# Nanobody side chains against PTS lactose transporter subunit IIB

The target is PTS lactose transporter subunit IIB from Acidimicrobiia.

Target sequence: MKLIVFACEAGMGSSLMGANQLKKMVKKAKLDCTVIHAPVSQIPDNADVIVTHQSLASTAKAKLPSAAIVPFMMFFGDPAVKGVVDKLKNGQAIESQV

Starting nanobody, numbered sequentially along the chain: QVQLVESGGGLVQAEGSLRLSCLVSGDVSLDDLLGWYRQAPGKQREFVARIIGDDRIEYADSVRGRFTISKDNSKKTLYLQMGSLQPEDTAVYYCRLLFFRDYWGQGTQVTVSS

Structure prediction before any mutation:
Amino acid sequence: MKLIVFACEAGMGSSLMGANQLKKMVKKAKLDCTVIHAPVSQIPDNADVIVTHQSLASTAKAKLPSAAIVPFMMFFGDPAVKGVVDKLKNGQAIESQV
Amino acid sequence: QVQLVESGGGLVQAEGSLRLSCLVSGDVSLDDLLGWYRQAPGKQREFVARIIGDDRIEYADSVRGRFTISKDNSKKTLYLQMGSLQPEDTAVYYCRLLFFRDYWGQGTQVTVSS
Repeated sequence: MKLIVFACEAGMGSSLMGANQLKKMVKKAKLDCTVIHAPVSQIPDNADVIVTHQSLASTAKAKLPSAAIVPFMMFFGDPAVKGVVDKLKNGQAIESQV
Repeated sequence: QVQLVESGGGLVQAEGSLRLSCLVSGDVSLDDLLGWYRQAPGKQREFVARIIGDDRIEYADSVRGRFTISKDNSKKTLYLQMGSLQPEDTAVYYCRLLFFRDYWGQGTQVTVSS
């Protein structure tokens, strides 16, 4: 069971929409994984995948080097986010892109 | 504007039980990370238990099997059921919510007499 973290800057409300979209996609696909939203500075140490804006990707990697970092550019509709869901649906490994 | 208020602490004899509650107020949801931490006198604050999402539950080794964390989303309340209490469990217990920011309660004292 994967722990997926949609990571943001503390207090960034616009990232909540992106996080909720990812949660909805995972639920619709009936995937056995947990999705949470968290500030990048507070990512749980057992996160498997961190989905975050490209501006935060190096910070997320430094915070938790063991996690797969998947950057996006758009908070809504970014194909990188769908790519995570598709790989999980297919049982494929999610490789860090940083 | 977000407040976490712990309650249910007190004095209890060894092998006794207590149930802690943490009422969350403000414009937040309980969908991300909720937890209990504790700090004994002269020690650093330590992890006790957490819920990640709705169903991912984790415990510190020292409390596994004795404590049970739960939440009620409709009441915006986090709980810690503490059983088989020992003097080593004596501490101030803190509620934590991670949502946009890291929020903490003011704590509730639990004292376990031998």

All structures and binding effects here are computed and would need testing at the bench.

## The CDR loops along target residues 34 to 46

The first variant combines D32M in CDR1 with L98V in CDR3. Binder D32 forms a salt bridge with target K23, hydrogen-bonds to the H37 backbone and rests against I36 and H37, while binder L98 lies against target A38, P39 and Q42. The pair is expected to reduce affinity, and no reliable complex emerges. Methionine gives up the charge and valine shortens the reach, so either could be responsible.

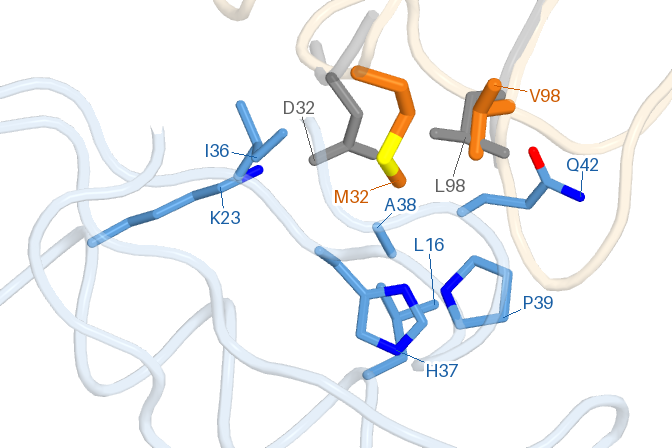
D32M and L98V near target K23, H37, P39 and Q42, with old side chains gray, new ones orange and target residues blue. Each close-up shows one of several predicted models, with close polar atoms joined by dashes; a bond that most other predictions lack is treated as absent in the text.

R50N and D55V alter CDR2, where R50 grazes target P44, D45 and N46, and D55 brushes target T34. This variant is inferior by the score, with an uncertain binding mode. Such light contacts do little to explain the result.

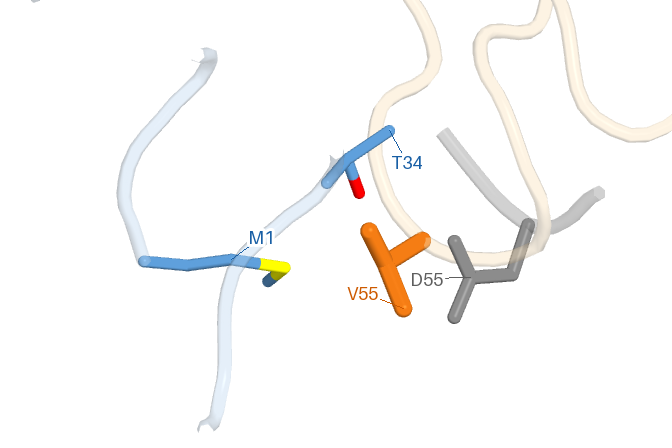
D55V with target M1 and T34.

Next come G53T, at a CDR2 glycine just touching target T34 and I36, and F99Y, at a CDR3 ring lying against target L16. The predicted loss is large, and the nanobody cannot be placed reliably. Threonine may crowd the site or restrict the loop, though the pairing leaves the cause open.

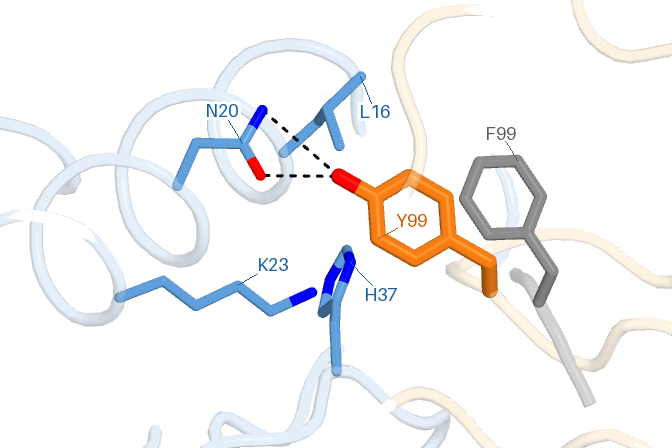
F99Y with target L16, N20, K23 and H37.

D54E lengthens a CDR2 side chain that has no lasting contact with the target. It is expected to enhance affinity, and this variant becomes the parent sequence. E54 makes no lasting contact either, and a backbone hydrogen bond between binder F100 and target G11 disappears, so the contacts do not account for the gain.

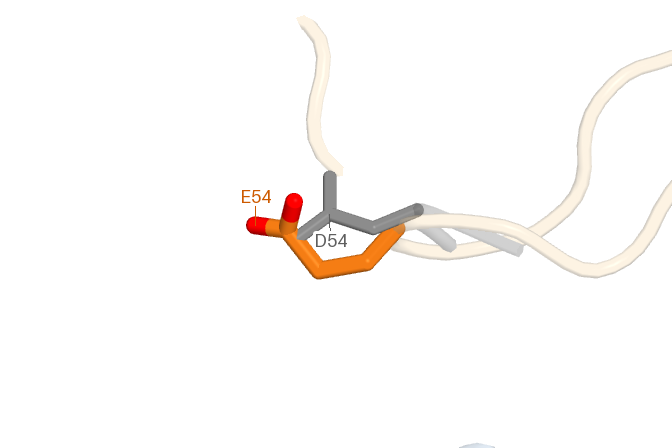
D54E, with no target residue close enough to draw.

## Around target L16 and P44

F99Y now appears alone, in a parent sequence where F99 no longer touches the target consistently. The score is essentially unchanged, so F99 stays. Y99 only skims target L16. The added hydroxyl seems tolerated, which points toward G53T in the earlier pair, although the parent sequence differed.

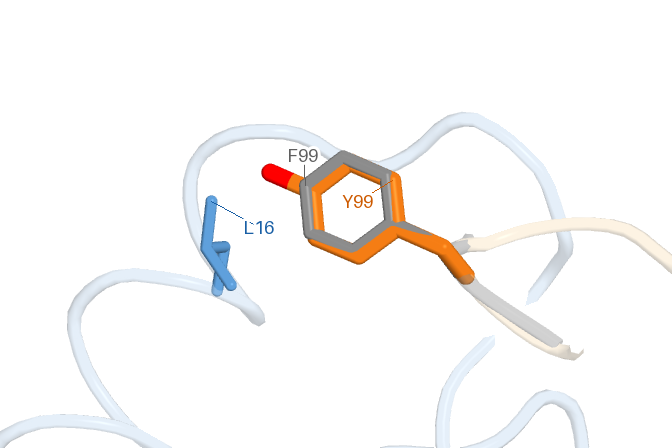
F99Y beside target L16.

L33V shortens a CDR1 residue that grazes target P44, and the accompanying D102Y replaces a CDR3 acid resting against target Q42. The variant is expected to be a much weaker binder and has no dependable docked position. A bulky ring may fit poorly beside Q42, but the two effects cannot be separated.

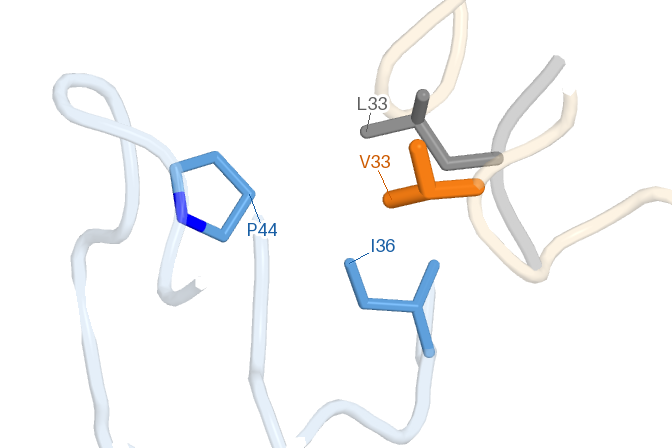
L33V with target I36 and P44.

L33M changes the same leucine by target P44, this time alone. The result is a predicted loss. M33 still only brushes P44, so the more flexible chain apparently adds no useful contact to make up for losing leucine's branched shape.

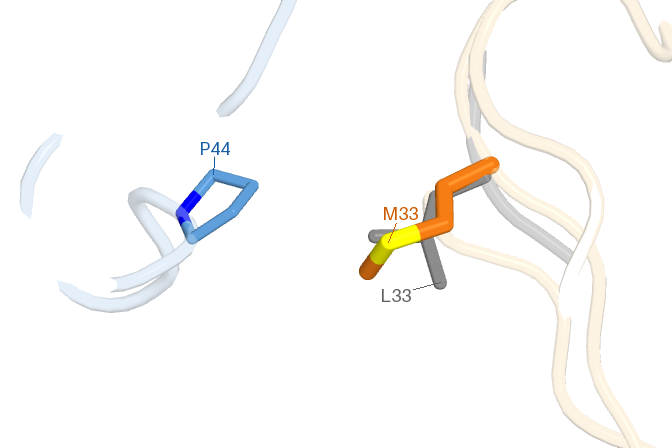
L33M beside target P44.

## The target's N-terminus and glycine loop

R56Q and F100W act on separate patches. In CDR2, R56 hydrogen-bonds to the backbone of target M1 and lies along T34. In CDR3, F100 covers target G11, M12, G13, L16 and H37. Together the changes are far inferior by the score, and the complex is unresolved. Glutamine is shorter and uncharged, tryptophan is bulkier, and either might disturb the fit.

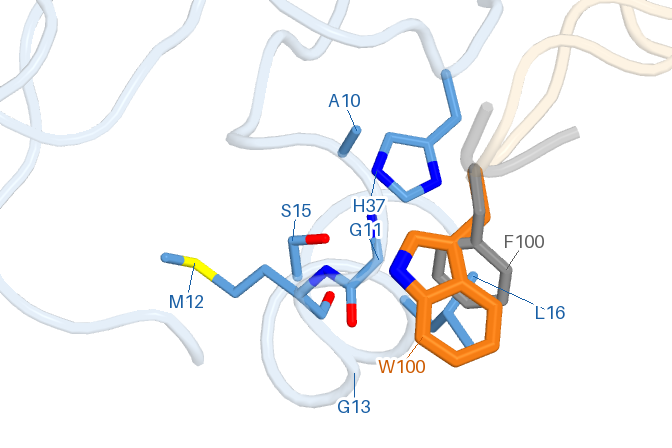
F100W with target G11, M12, G13, L16 and H37.

R56V changes only the arginine that reaches target M1 and T34. It is expected to reduce affinity sharply, leaving no trustworthy model of the complex. Valine's side chain is short and cannot donate a hydrogen bond, which plausibly costs the link to the target's N-terminus.

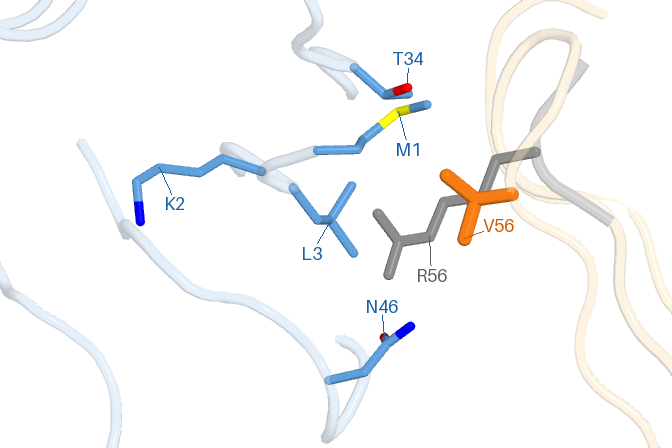
R56V with target M1, L3 and T34.

## Target K23, N46 and Q42

D32Y puts an aromatic ring in place of the aspartate that engages target K23, I36 and H37. A large predicted loss follows, with the binding mode undetermined. Tyrosine cannot form the salt bridge, and as with the methionine tried earlier, the missing negative charge is a likely problem.

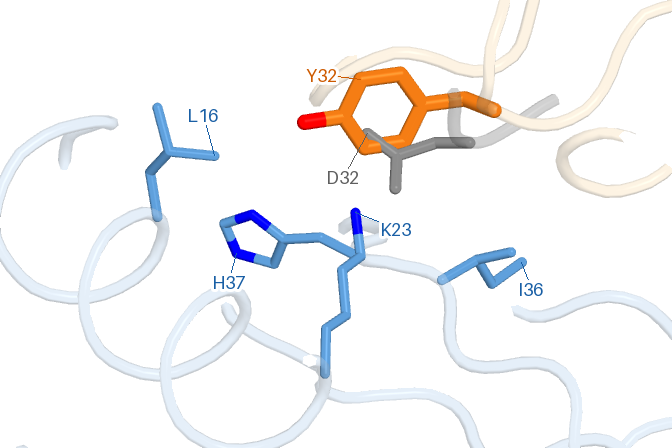
D32Y with target K23, I36 and H37.

E58T shortens the CDR2 glutamate that hydrogen-bonds to target N46. This variant is expected to be a far weaker binder, and its placement is unreliable. Threonine may be too short to reach N46, and the lost charge could also matter.

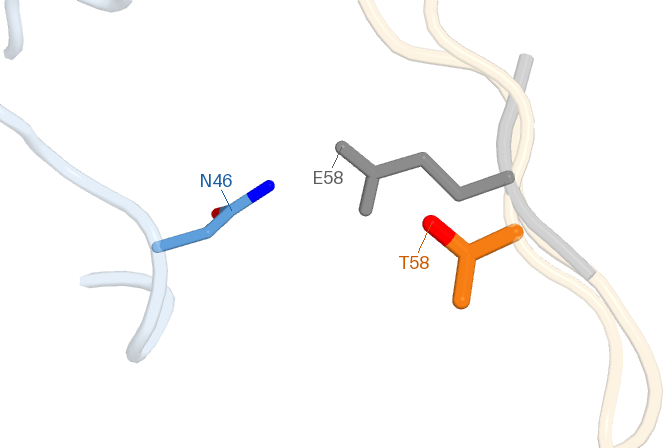
E58T beside target N46.

L98T makes a small polar residue of the leucine that now contacts target P39 and Q42. It is inferior by the score. T98 keeps Q42 but loses P39, while binder L33 settles against target I36 and P44. Those additions apparently do not compensate, suggesting that the proline needs a larger nonpolar partner.

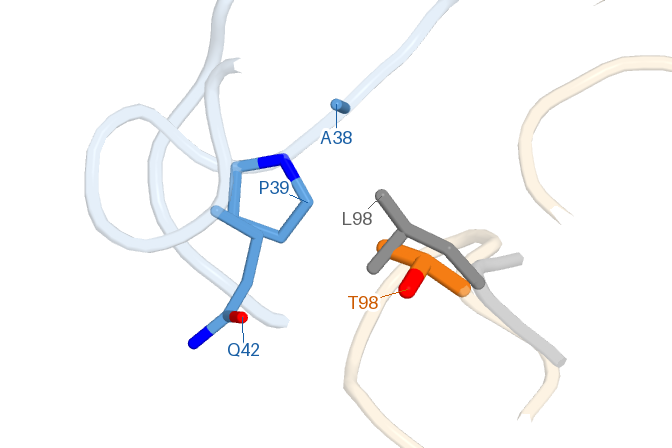
L98T with target A38, P39 and Q42.

D32E lengthens the acid bound to target K23, I36 and H37, while E54D restores the original aspartate at a position without steady contacts. Predicted affinity is about the same, and the parent sequence is retained. E32 loses I36 but preserves the salt bridge and both interactions with H37, and D54 stays clear of the target. Either acid appears workable at 32, although the two changes could offset each other.

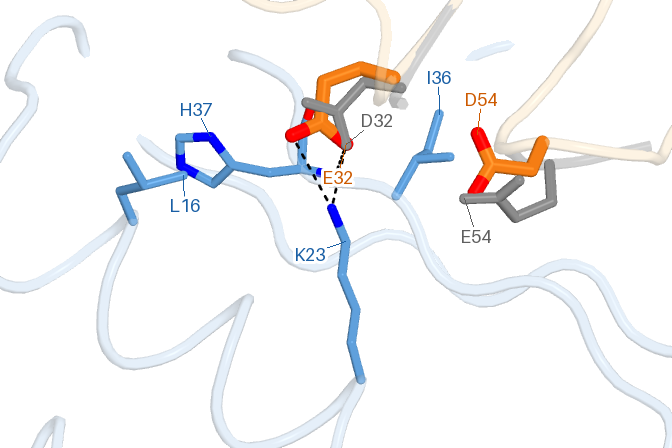
D32E and E54D, with target K23, I36 and H37.

## CDR3 over the glycine loop

F100W, by itself, enlarges the ring covering target G11, M12, G13, L16 and H37. It is expected to reduce affinity. W100 retains the loop and H37 but loses L16, perhaps because the wider ring sits differently. This loss is milder than with R56Q included, implying that the glutamine contributed there.

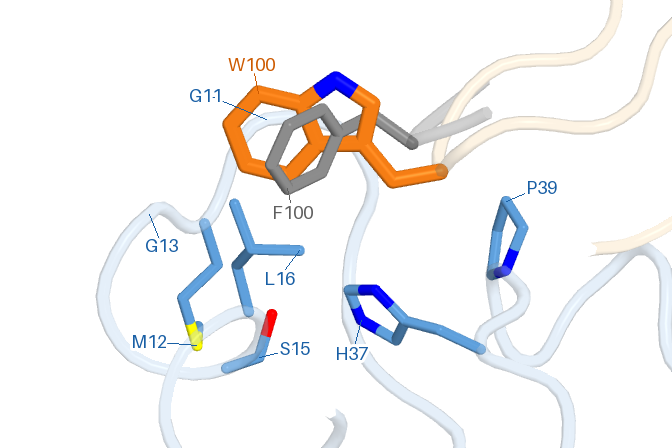
F100W with target G11, M12, G13, L16 and H37.

F100T replaces that same phenylalanine with a small polar residue, and D102L puts a hydrocarbon in place of the acid beside target Q42. The predicted loss is large, and no convincing complex forms in the model. Threonine may suit target L16 poorly, or Q42 may need a partner like aspartate.

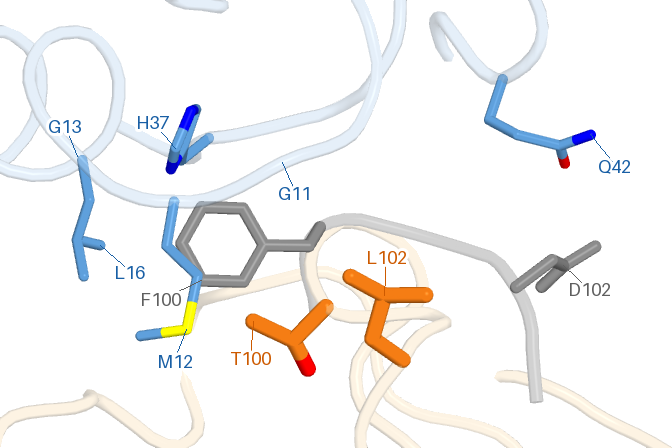
F100T and D102L with target G11, L16, H37 and Q42.

## Target M1 and T34

R56T offers a hydroxyl in place of the arginine contacting target M1 and T34. The variant is far inferior by the score, and its position on the target is uncertain. Taken with valine and glutamine, this suggests that polarity alone is insufficient and that arginine's length or charge matters.

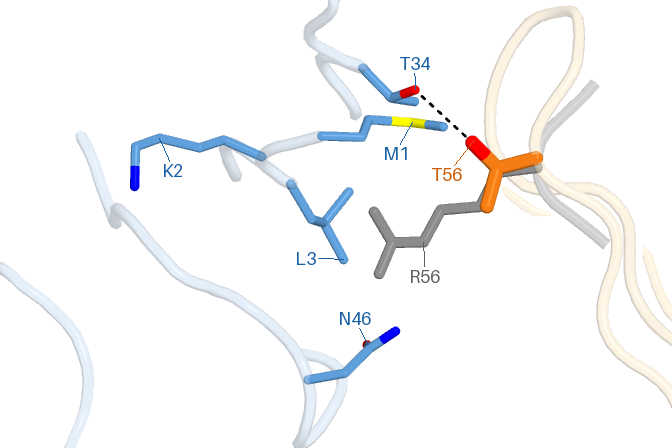
R56T with target M1, L3 and T34.

## CDR3 between target P39 and L16

L98F introduces a ring where leucine meets target P39 and Q42. The variant is expected to be a stronger binder and becomes the parent sequence. F98 contacts target C8, A10, H37, A38 and P39, and binder L33 now rests against I36, A38 and Q42. Binder D32 loses I36, and the hydrogen bonds from binder E58 to target N46 and binder R96 to target Q42 vanish. Broader nonpolar burial probably outweighs these losses, consistent with the setbacks for smaller residues at 98.

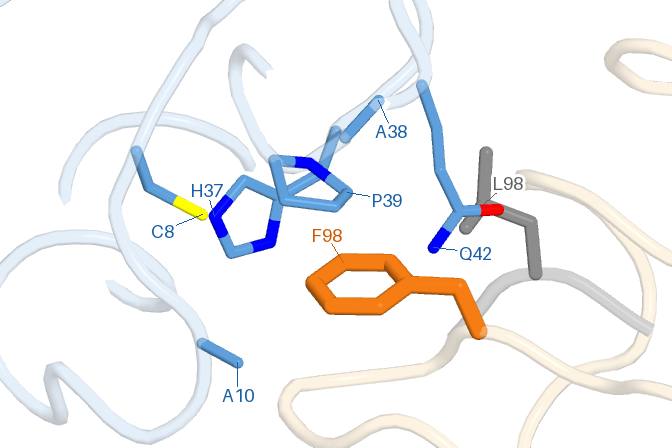
L98F with target C8, A10, H37, A38 and P39.

F99Y and F100V change neighboring rings. F99 has no steady contact, while F100 touches target G11, M12, G13 and L16 and again shares a backbone hydrogen bond with G11. The pair brings a predicted gain and is carried forward. Y99 and V100 both lie against target L16, the glycine-loop contacts at 100 disappear, and binder D102 gains a hydrogen bond to target Q42. A smaller nonpolar residue may let CDR3 settle around L16. F99Y was neutral before F98 arrived, but neither change is isolated in this parent sequence.

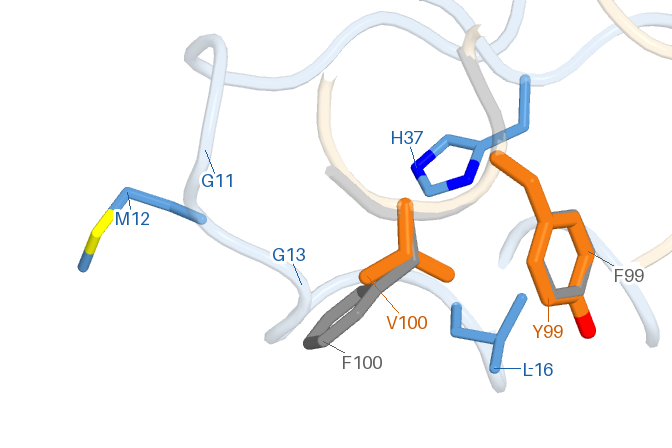
F99Y and F100V with target G11, M12, G13, L16 and H37.

## What this target wants from a binder

The best design carries D54E, L98F, F99Y and F100V. It is far superior to the start by the score, and its interface is modelled with confidence.

Final sequence: QVQLVESGGGLVQAEGSLRLSCLVSGDVSLDDLLGWYRQAPGKQREFVARIIGEDRIEYADSVRGRFTISKDNSKKTLYLQMGSLQPEDTAVYYCRLFYVRDYWGQGTQVTVSS

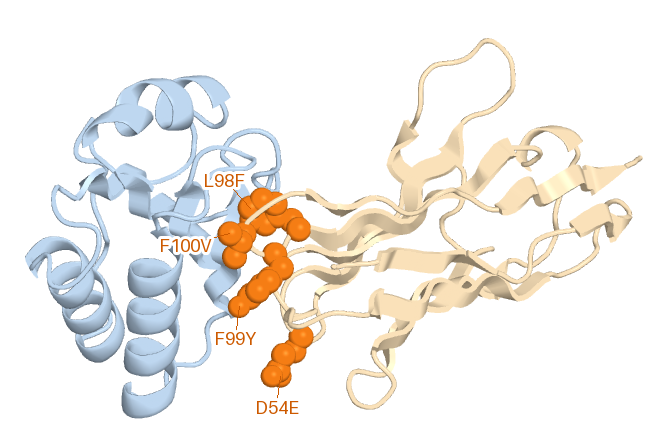
The final complex, with the target pale blue, the binder pale orange and side chains that differ from the start as orange spheres.

The predictions favor an acid at binder position 32, paired with target K23 and the H37 backbone, and a phenylalanine at 98 against target C8, H37, A38 and P39. Binder L33 and I52 add nonpolar contact around target I36. Arginine is preferred at 56, where it lies along target L3 and T34 in the final model, even without its earlier bond to M1.

At target L16, the predictions favor binder Y99 together with a compact, nonpolar V100, and covering the glycine loop appears dispensable. Target Q42 is met by binder R96 and by hydrogen bonds from D102 and, to its backbone, R50. Glutamate is favored at 54 for reasons the contacts leave unclear, and is the safer choice at 58 although its bond to target N46 does not persist.

The computed results argue against uncharged residues at 32, shorter side chains at 56 or 98, methionine at 33, threonine at 58 and tryptophan at 100. Replacements at 50, 53, 55 and 102 fare poorly only as members of pairs, so those warnings are less certain.